Side-chain changes in a minibinder against a WapI family immunity protein

The target is a WapI family immunity protein from Angelakisella massiliensis.

Target sequence: MARVHELTADAFELKLECKTFEEDLEYPVNTILTVSVCSDGFSAVTTMDIGIKALARFSKELWQLYETLSGKARLEEPYGMGDFIEFQAVKWGYIEAAGVLHHKCSQQQLSFKNEFDQTCLRHFAKELFHQYRDYLDR

Starting minibinder sequence: MSEEIKEFLEEVIEGIKDEGDKAIGRFLLNAAGNSKFRLRVLYKIILAHYPKDDKEKVKAVEELLKEVS

Predicted complex (target, then binder):
Amino acid sequence: MARVHELTADAFELKLECKTFEEDLEYPVNTILTVSVCSDGFSAVTTMDIGIKALARFSKELWQLYETLSGKARLEEPYGMGDFIEFQAVKWGYIEAAGVLHHKCSQQQLSFKNEFDQTCLRHFAKELFHQYRDYLDR
Amino acid sequence: MSEEIKEFLEEVIEGIKDEGDKAIGRFLLNAAGNSKFRLRVLYKIILAHYPKDDKEKVKAVEELLKEVS
């Protein structure tokens, strides 16, 4: 079952679509995360093969980042080309989103970095945490 | 999966230096069946940990990865 989460901020859009293979929960990688980014007019769509517990941990860290305006949340593909998405609290309630995403069949990649007001993060971070929090206890 | 490919994958998995990742590789190979996703994960683990100076085997696994990406 796929789940879709969208973040829209100034000159930055991120969409995560999550498909978890429930029969594979005992394996460290059991989830296909489709990632769509638009950053200052550049866009990429790719996938990250991850564990659902890693997504759950990232979601908790992101909600804590929103609530405390401190720290960071990082989601990284454990095997592959090192694709990642990272959010970090920066000055004055601003959030920095950064990452590197590789195309799976070519040499192309997108490296992005955007800053935006933490209010843009609220619904995205809350939705992620509530959707995946139960995987932390499994 | 052909027996030839399975035997090849068994060989390259045994070349992984990290015992934990080697064990995961063995498990995935036995559990993959025809699952495109499980095979993709297996090939990625091999490529992450297999000695990169063995270019022939690395390239063969890279080609297998393209088939399931």

All structures and binding effects described here are calculated, and only experiments could confirm them.

The first design applies F37Y/R38W/K44H to the starting binder, which serves as the template, and predicted binding is much weaker. In the template's third helix, F37 lies against target F21, V29, N30, T31, I32 and D49, while R38 forms a salt bridge with target D24, and K44 with target D49 and E77. The variant cannot be placed reliably, so its contacts are unknown and no single change can be blamed.

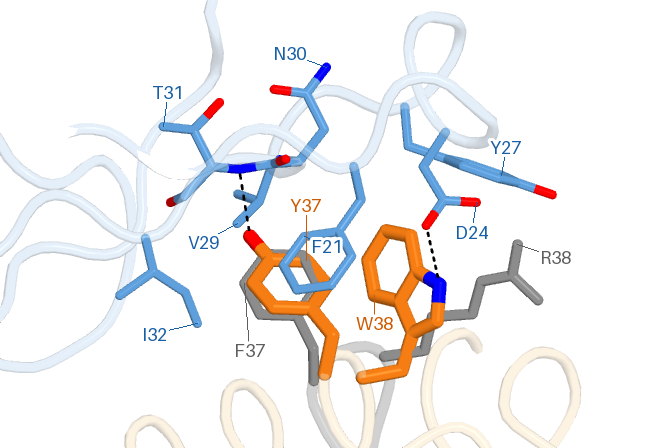
Binder changes F37Y/R38W near target F21, D24, Y27 and V29, with old side chains in gray, new ones in orange and target residues in blue. In every panel, a dashed line is a polar contact in that particular model; some don't hold up in repeat predictions, and the text doesn't count them.

D21S/F37V/I45M is also strongly disfavored by the calculation. Binder D21, in helix 2, originally hydrogen bonds to target Y79, and I45, in helix 3, rests against the same tyrosine. No dependable binding mode emerges. Valine may be too short to cover the surface under F37, but the changes beside Y79 could matter as well.

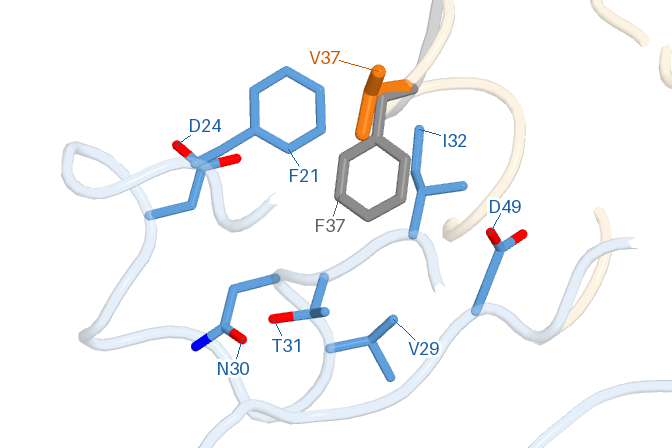
F37V, with the variant laid onto the template's pose, near target F21, V29 and I32.

With S35K/I45F, the modelled interaction gets stronger, and this design becomes the template. Loop residue S35 has no lasting partner, whereas K35 forms a salt bridge with target D24. F45 keeps the contact with target Y79, now through an aromatic ring. The binder shifts, bringing its I24 and L28 against Y79 and its R40 against target I32, while F27 leaves target Y27 and K44 leaves Y79. The added charge pair, the larger ring or both may be responsible.

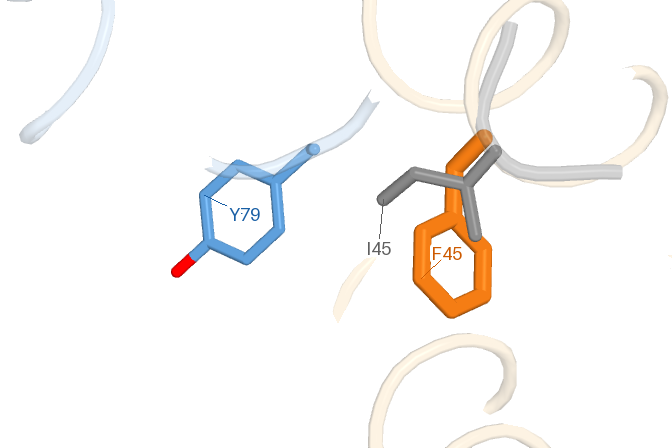
I45F beside target Y79, with the old binder laid onto the new pose.

R38K/R40K is predicted to weaken binding greatly, although both helix 3 positions stay positive. Like the arginine, K38 pairs with target D24 and touches target Y27. K40 retains the salt bridge to target D49 but loses the packing against I32 and D49 and the hydrogen bond to T47. The bridge from binder K35 to D24 also disappears. Arginine's broad guanidinium group can serve several partners at once, which suggests that charge alone is insufficient here.

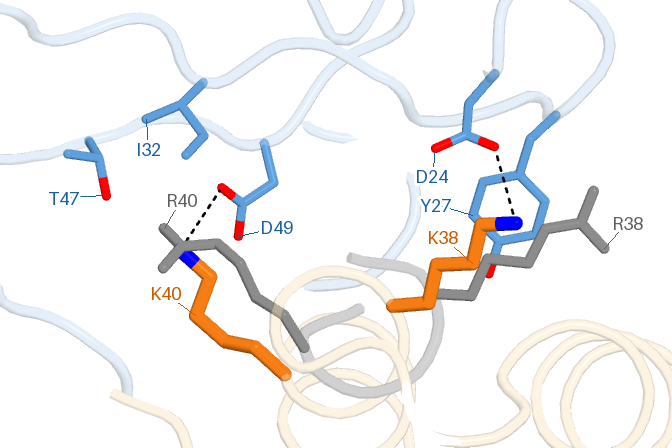
R38K/R40K with target D24, Y27, I32, T47 and D49.

Predicted binding is weaker for L28Y/K52M. In helix 2, Y28 contacts target Y79 as the leucine does, while loop residue 52 loses its faint contact with target C105. Binder F27 and A31 gain contacts with target Y27, and K44 with Y79, but I24 leaves Y79, A48 leaves target G80 and K35 loses its salt bridge. This exchange may be unfavorable overall, though the changed residues themselves explain little.

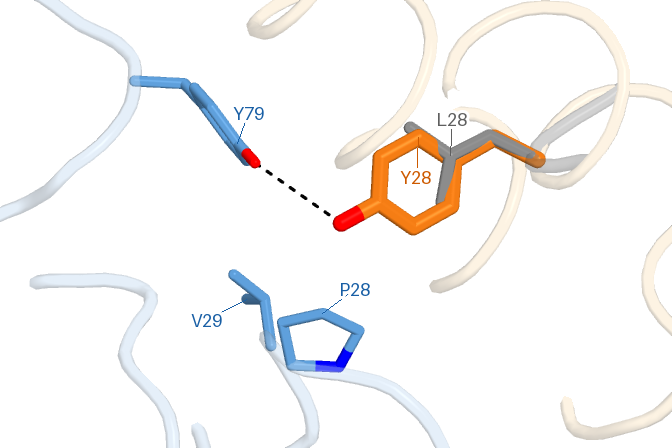
L28Y near target P28, V29 and Y79, with the old binder laid onto the new pose.

The calculation disfavors K44Y/F45N. In the template, K44 lies against target D49 and C105 and bridges the carboxylates of D49 and E77, whereas Y44 only rests against target K104. N45 still touches target Y79 and adds a hydrogen bond to the backbone of G80, while binder L47 leaves C105. The new hydrogen bond probably cannot make up for removing a positive charge from an acidic site.

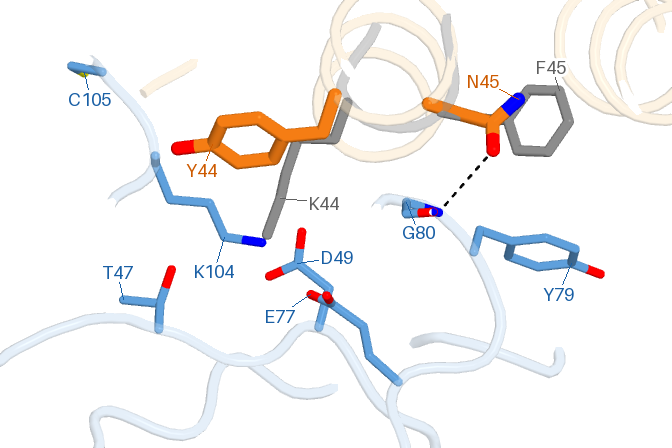
K44Y/F45N among target D49, E77, Y79, G80 and K104.

F37A/R38Y/K44E makes the modelled interaction far weaker, and no trustworthy complex is obtained. Judging from the template, alanine removes the ring that covers the patch around target F21, tyrosine cannot form a salt bridge with target D24, and glutamate would face the like charges of target D49 and E77. Any of these could contribute.

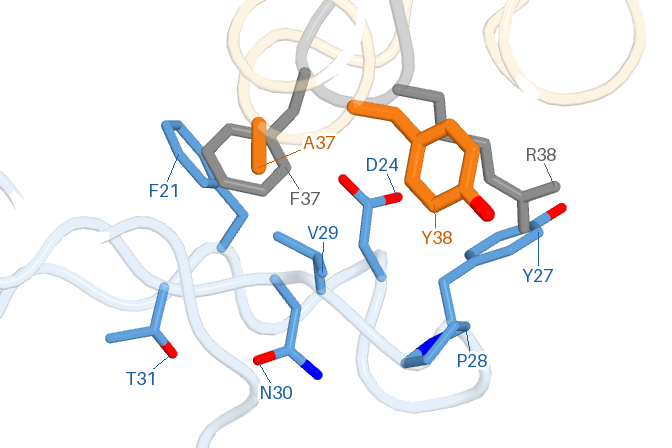
F37A/R38Y beside target F21, D24, Y27 and V29.

E19D/I24E/F37M is predicted to improve binding, and all three changes pass into the template. M37 reaches the same target residues as the phenylalanine, so a flexible, nonpolar chain can evidently stand in for the ring. In helix 2, residue 19 has no persistent target contact before or after, and E24 only grazes target Y79, against which I24 packs. Binder K36 gains target F21 and V41 gains target Y27, while A48 loses target M81. A better seating of helix 3 is plausible, but the gain cannot be assigned to one change.

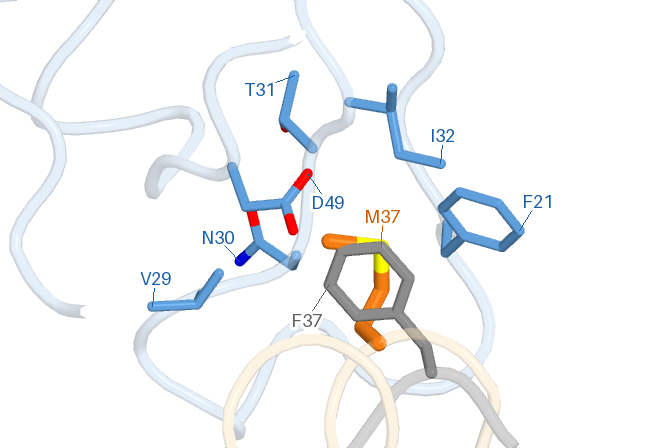
F37M with target F21, V29, N30, T31, I32 and D49.

For M37A/R38K/K44R, predicted binding falls sharply and the binder's position becomes uncertain. Alanine removes most of the side chain lying between target F21 and I32. The other changes preserve charge but alter the shape of the groups facing target D24, D49 and E77. Lost packing and poorer salt-bridge geometry are both possible causes.

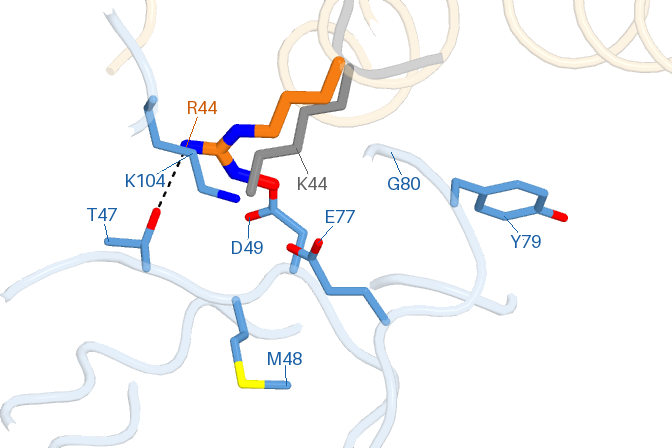
K44R near target T47, D49, E77 and K104.

K36P/L39M/F45H is predicted to impair binding severely, again without a reliable placement. In the template, K36 touches target F21, F45 touches target Y79, and L39 has no regular partner on the target. Proline could alter the start of helix 3, and histidine offers Y79 a smaller, more polar ring, but neither explanation is tested alone.

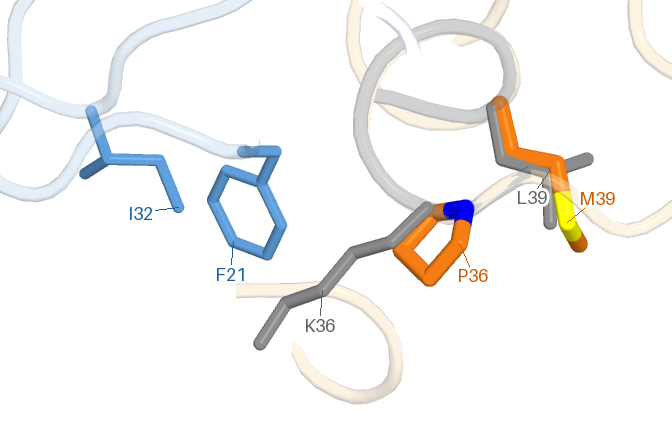
K36P/L39M near target F21 and I32, with the variant laid onto the template's pose.

The modelled interaction gets much weaker with R40K/L65V. K40 still lies against target D49 and pairs with its charge, but once more the contacts with target I32 and T47 are gone. Binder K36 and V41 also lose target F21 and Y27, respectively. Residue 65, in helix 4, makes no sustained target contact in either form, although it could affect the binder's own packing. Two large losses now share R40K, which points to a need for arginine.

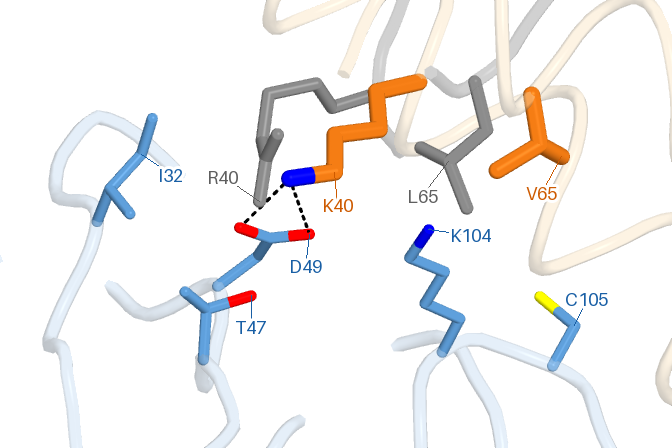
R40K/L65V with target I32, T47, D49, K104 and C105.

E24K/M37S is disfavored by the calculation. K24 packs against target Y79 and hydrogen bonds to the backbone of target P78, but S37 keeps only target F21 from the methionine's broad footprint. The binder moves, its F27 meeting P28 and Y79 as its K36, R40 and V41 each give up some packing. The gains along helix 2 appear not to repay the losses along helix 3.

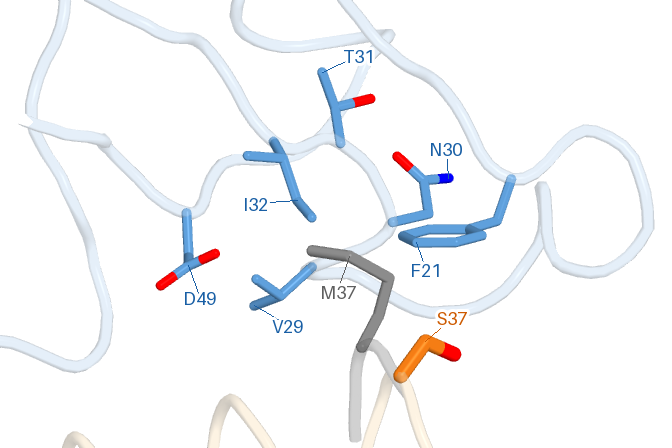
M37S beside target F21, V29, I32 and D49.

M37K/K44R/F45M gives far weaker predicted binding, with no well-defined complex. Lysine puts a charge where methionine covers the nonpolar side chains of target F21, V29 and I32. Arginine enlarges the group between target D49 and E77, and M45 removes the ring beside target Y79. Their separate effects cannot be resolved.

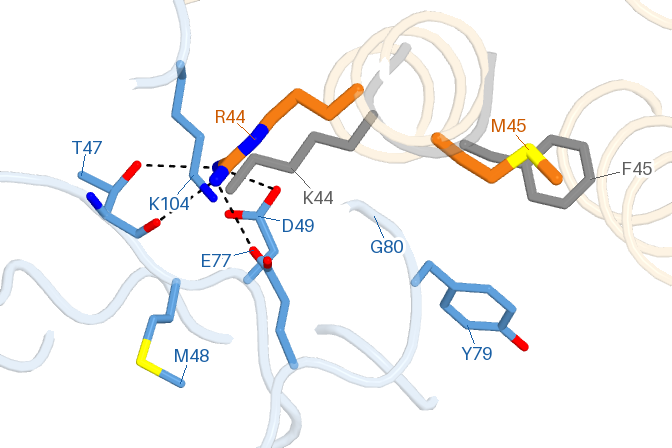
K44R/F45M near target D49, E77, Y79 and G80.

F27E/V61I/K66E is favored by the calculation and becomes the template. In helix 4, K66 only brushes target K104, a residue of like charge, whereas E66 forms a salt bridge with it. Binder positions 27 and 61 hold no stable contact with the target before or after. The charge reversal is the most direct explanation, although indirect effects of the other two changes remain possible.

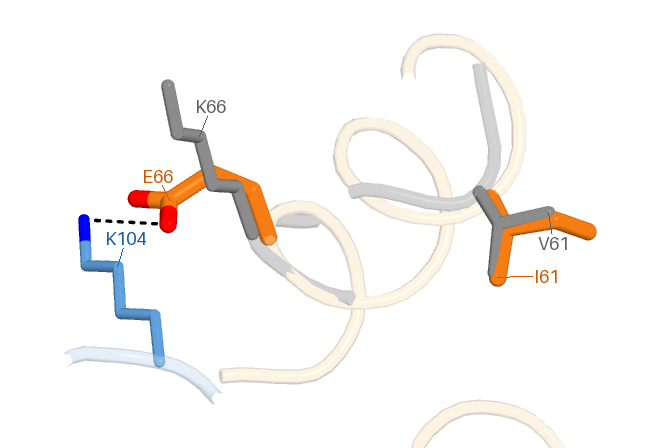
V61I/K66E with target K104.

R38E/K52Y is predicted to weaken binding. In this template R38 bridges both D24 and E26 of the target and lies against its Y27. E38 retains only the Y27 contact and brings a negative charge toward an acidic loop. Y52 makes fuller contact with target Q107 than the lysine does, but this apparently does not offset the missing salt bridges.

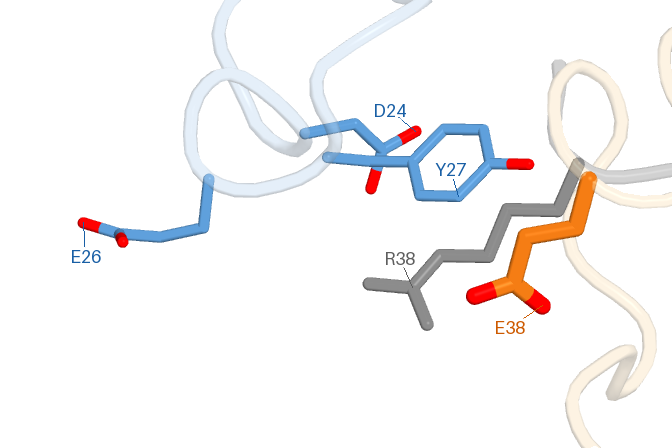
R38E beside target D24, E26 and Y27.

With K44E/K52Q, predicted binding is much weaker. E44 finds a salt bridge to target K104, yet it sits close to target D49 and E77, so the lysine's attraction to these acids probably turns into repulsion. Q52 loses a marginal contact with target Q107. Elsewhere, binder K35, V41 and F45 part from target D24, Y27 and Y79, respectively.

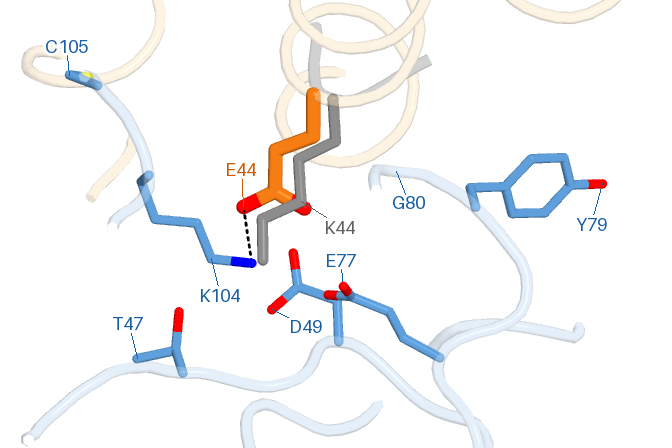
K44E among target D49, E77, Y79 and K104.

The calculation strongly disfavors L28K/R38K. K28 still touches target Y79, but K38 holds none of the arginine's contacts with target D24, E26 and Y27. The binder repositions, gaining hydrogen bonds from its E27 to Y79 and between the backbones of its A31 and target V29. Meanwhile K35, K36 and M37 lose target D24, F21 and V29, respectively. Since K38 keeps its partners in the R38K/R40K design, the disengagement here may depend partly on L28K.

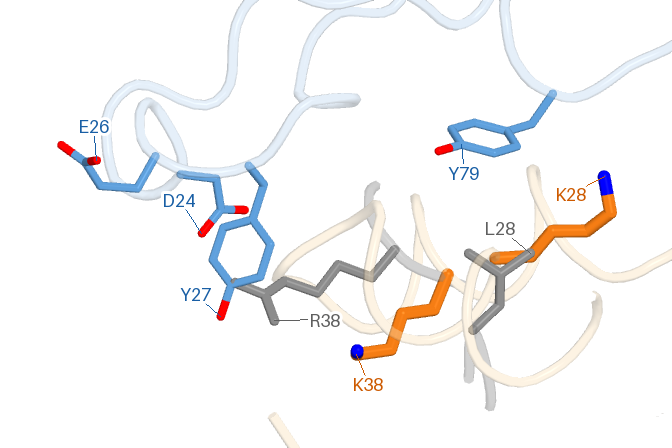
L28K/R38K with target D24, E26, Y27 and Y79.

The best design overall is the template carrying E19D/I24E/F27E/S35K/F37M/I45F/V61I/K66E. Its predicted binding is far stronger than that of the starting binder, and its interface is modelled with confidence.

Final sequence: MSEEIKEFLEEVIEGIKDDGDKAEGRELLNAAGNKKMRLRVLYKFILAHYPKDDKEKVKAIEELLEEVS

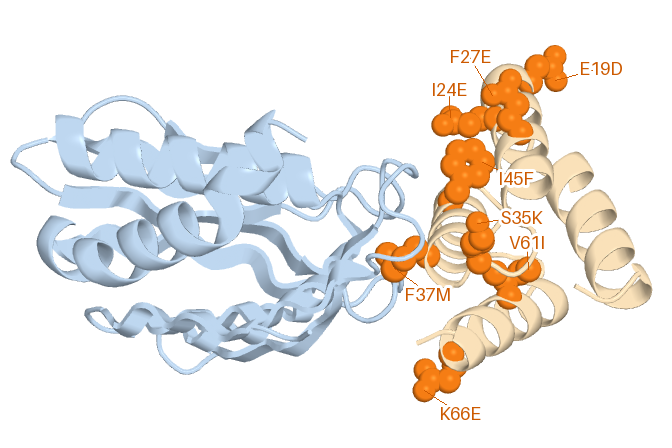
The whole final complex, with the target in pale blue, the binder in pale orange and side chains that differ from the start as orange spheres.

The predictions favor a binder whose third helix carries the interface through both nonpolar packing and positive charge. Position 37 suits a sizeable nonpolar side chain, methionine or phenylalanine, spread over target F21 and V29 through I32. A second nonpolar group, binder L28, V41 and F45, surrounds target Y79, while binder L47 and A48 meet target C105 and G80.

The favored charges have particular shapes: arginine at 38 for target D24, E26 and Y27, arginine at 40 for target I32, T47 and D49, and lysine at 44 between target D49 and E77. Outside this helix, lysine at 35 opposite target D24 and glutamate at 66 opposite target K104 each add a salt bridge within a favored design.

The calculations disfavor designs with small, polar or charged residues at 37, with acidic or aromatic residues at 38 or 44, or with lysine and arginine exchanged at 38, 40 or 44. Because every design combines several changes, these preferences are inferences, but new contacts elsewhere repeatedly fail to rescue predicted binding when the central contacts of helix 3 are lost.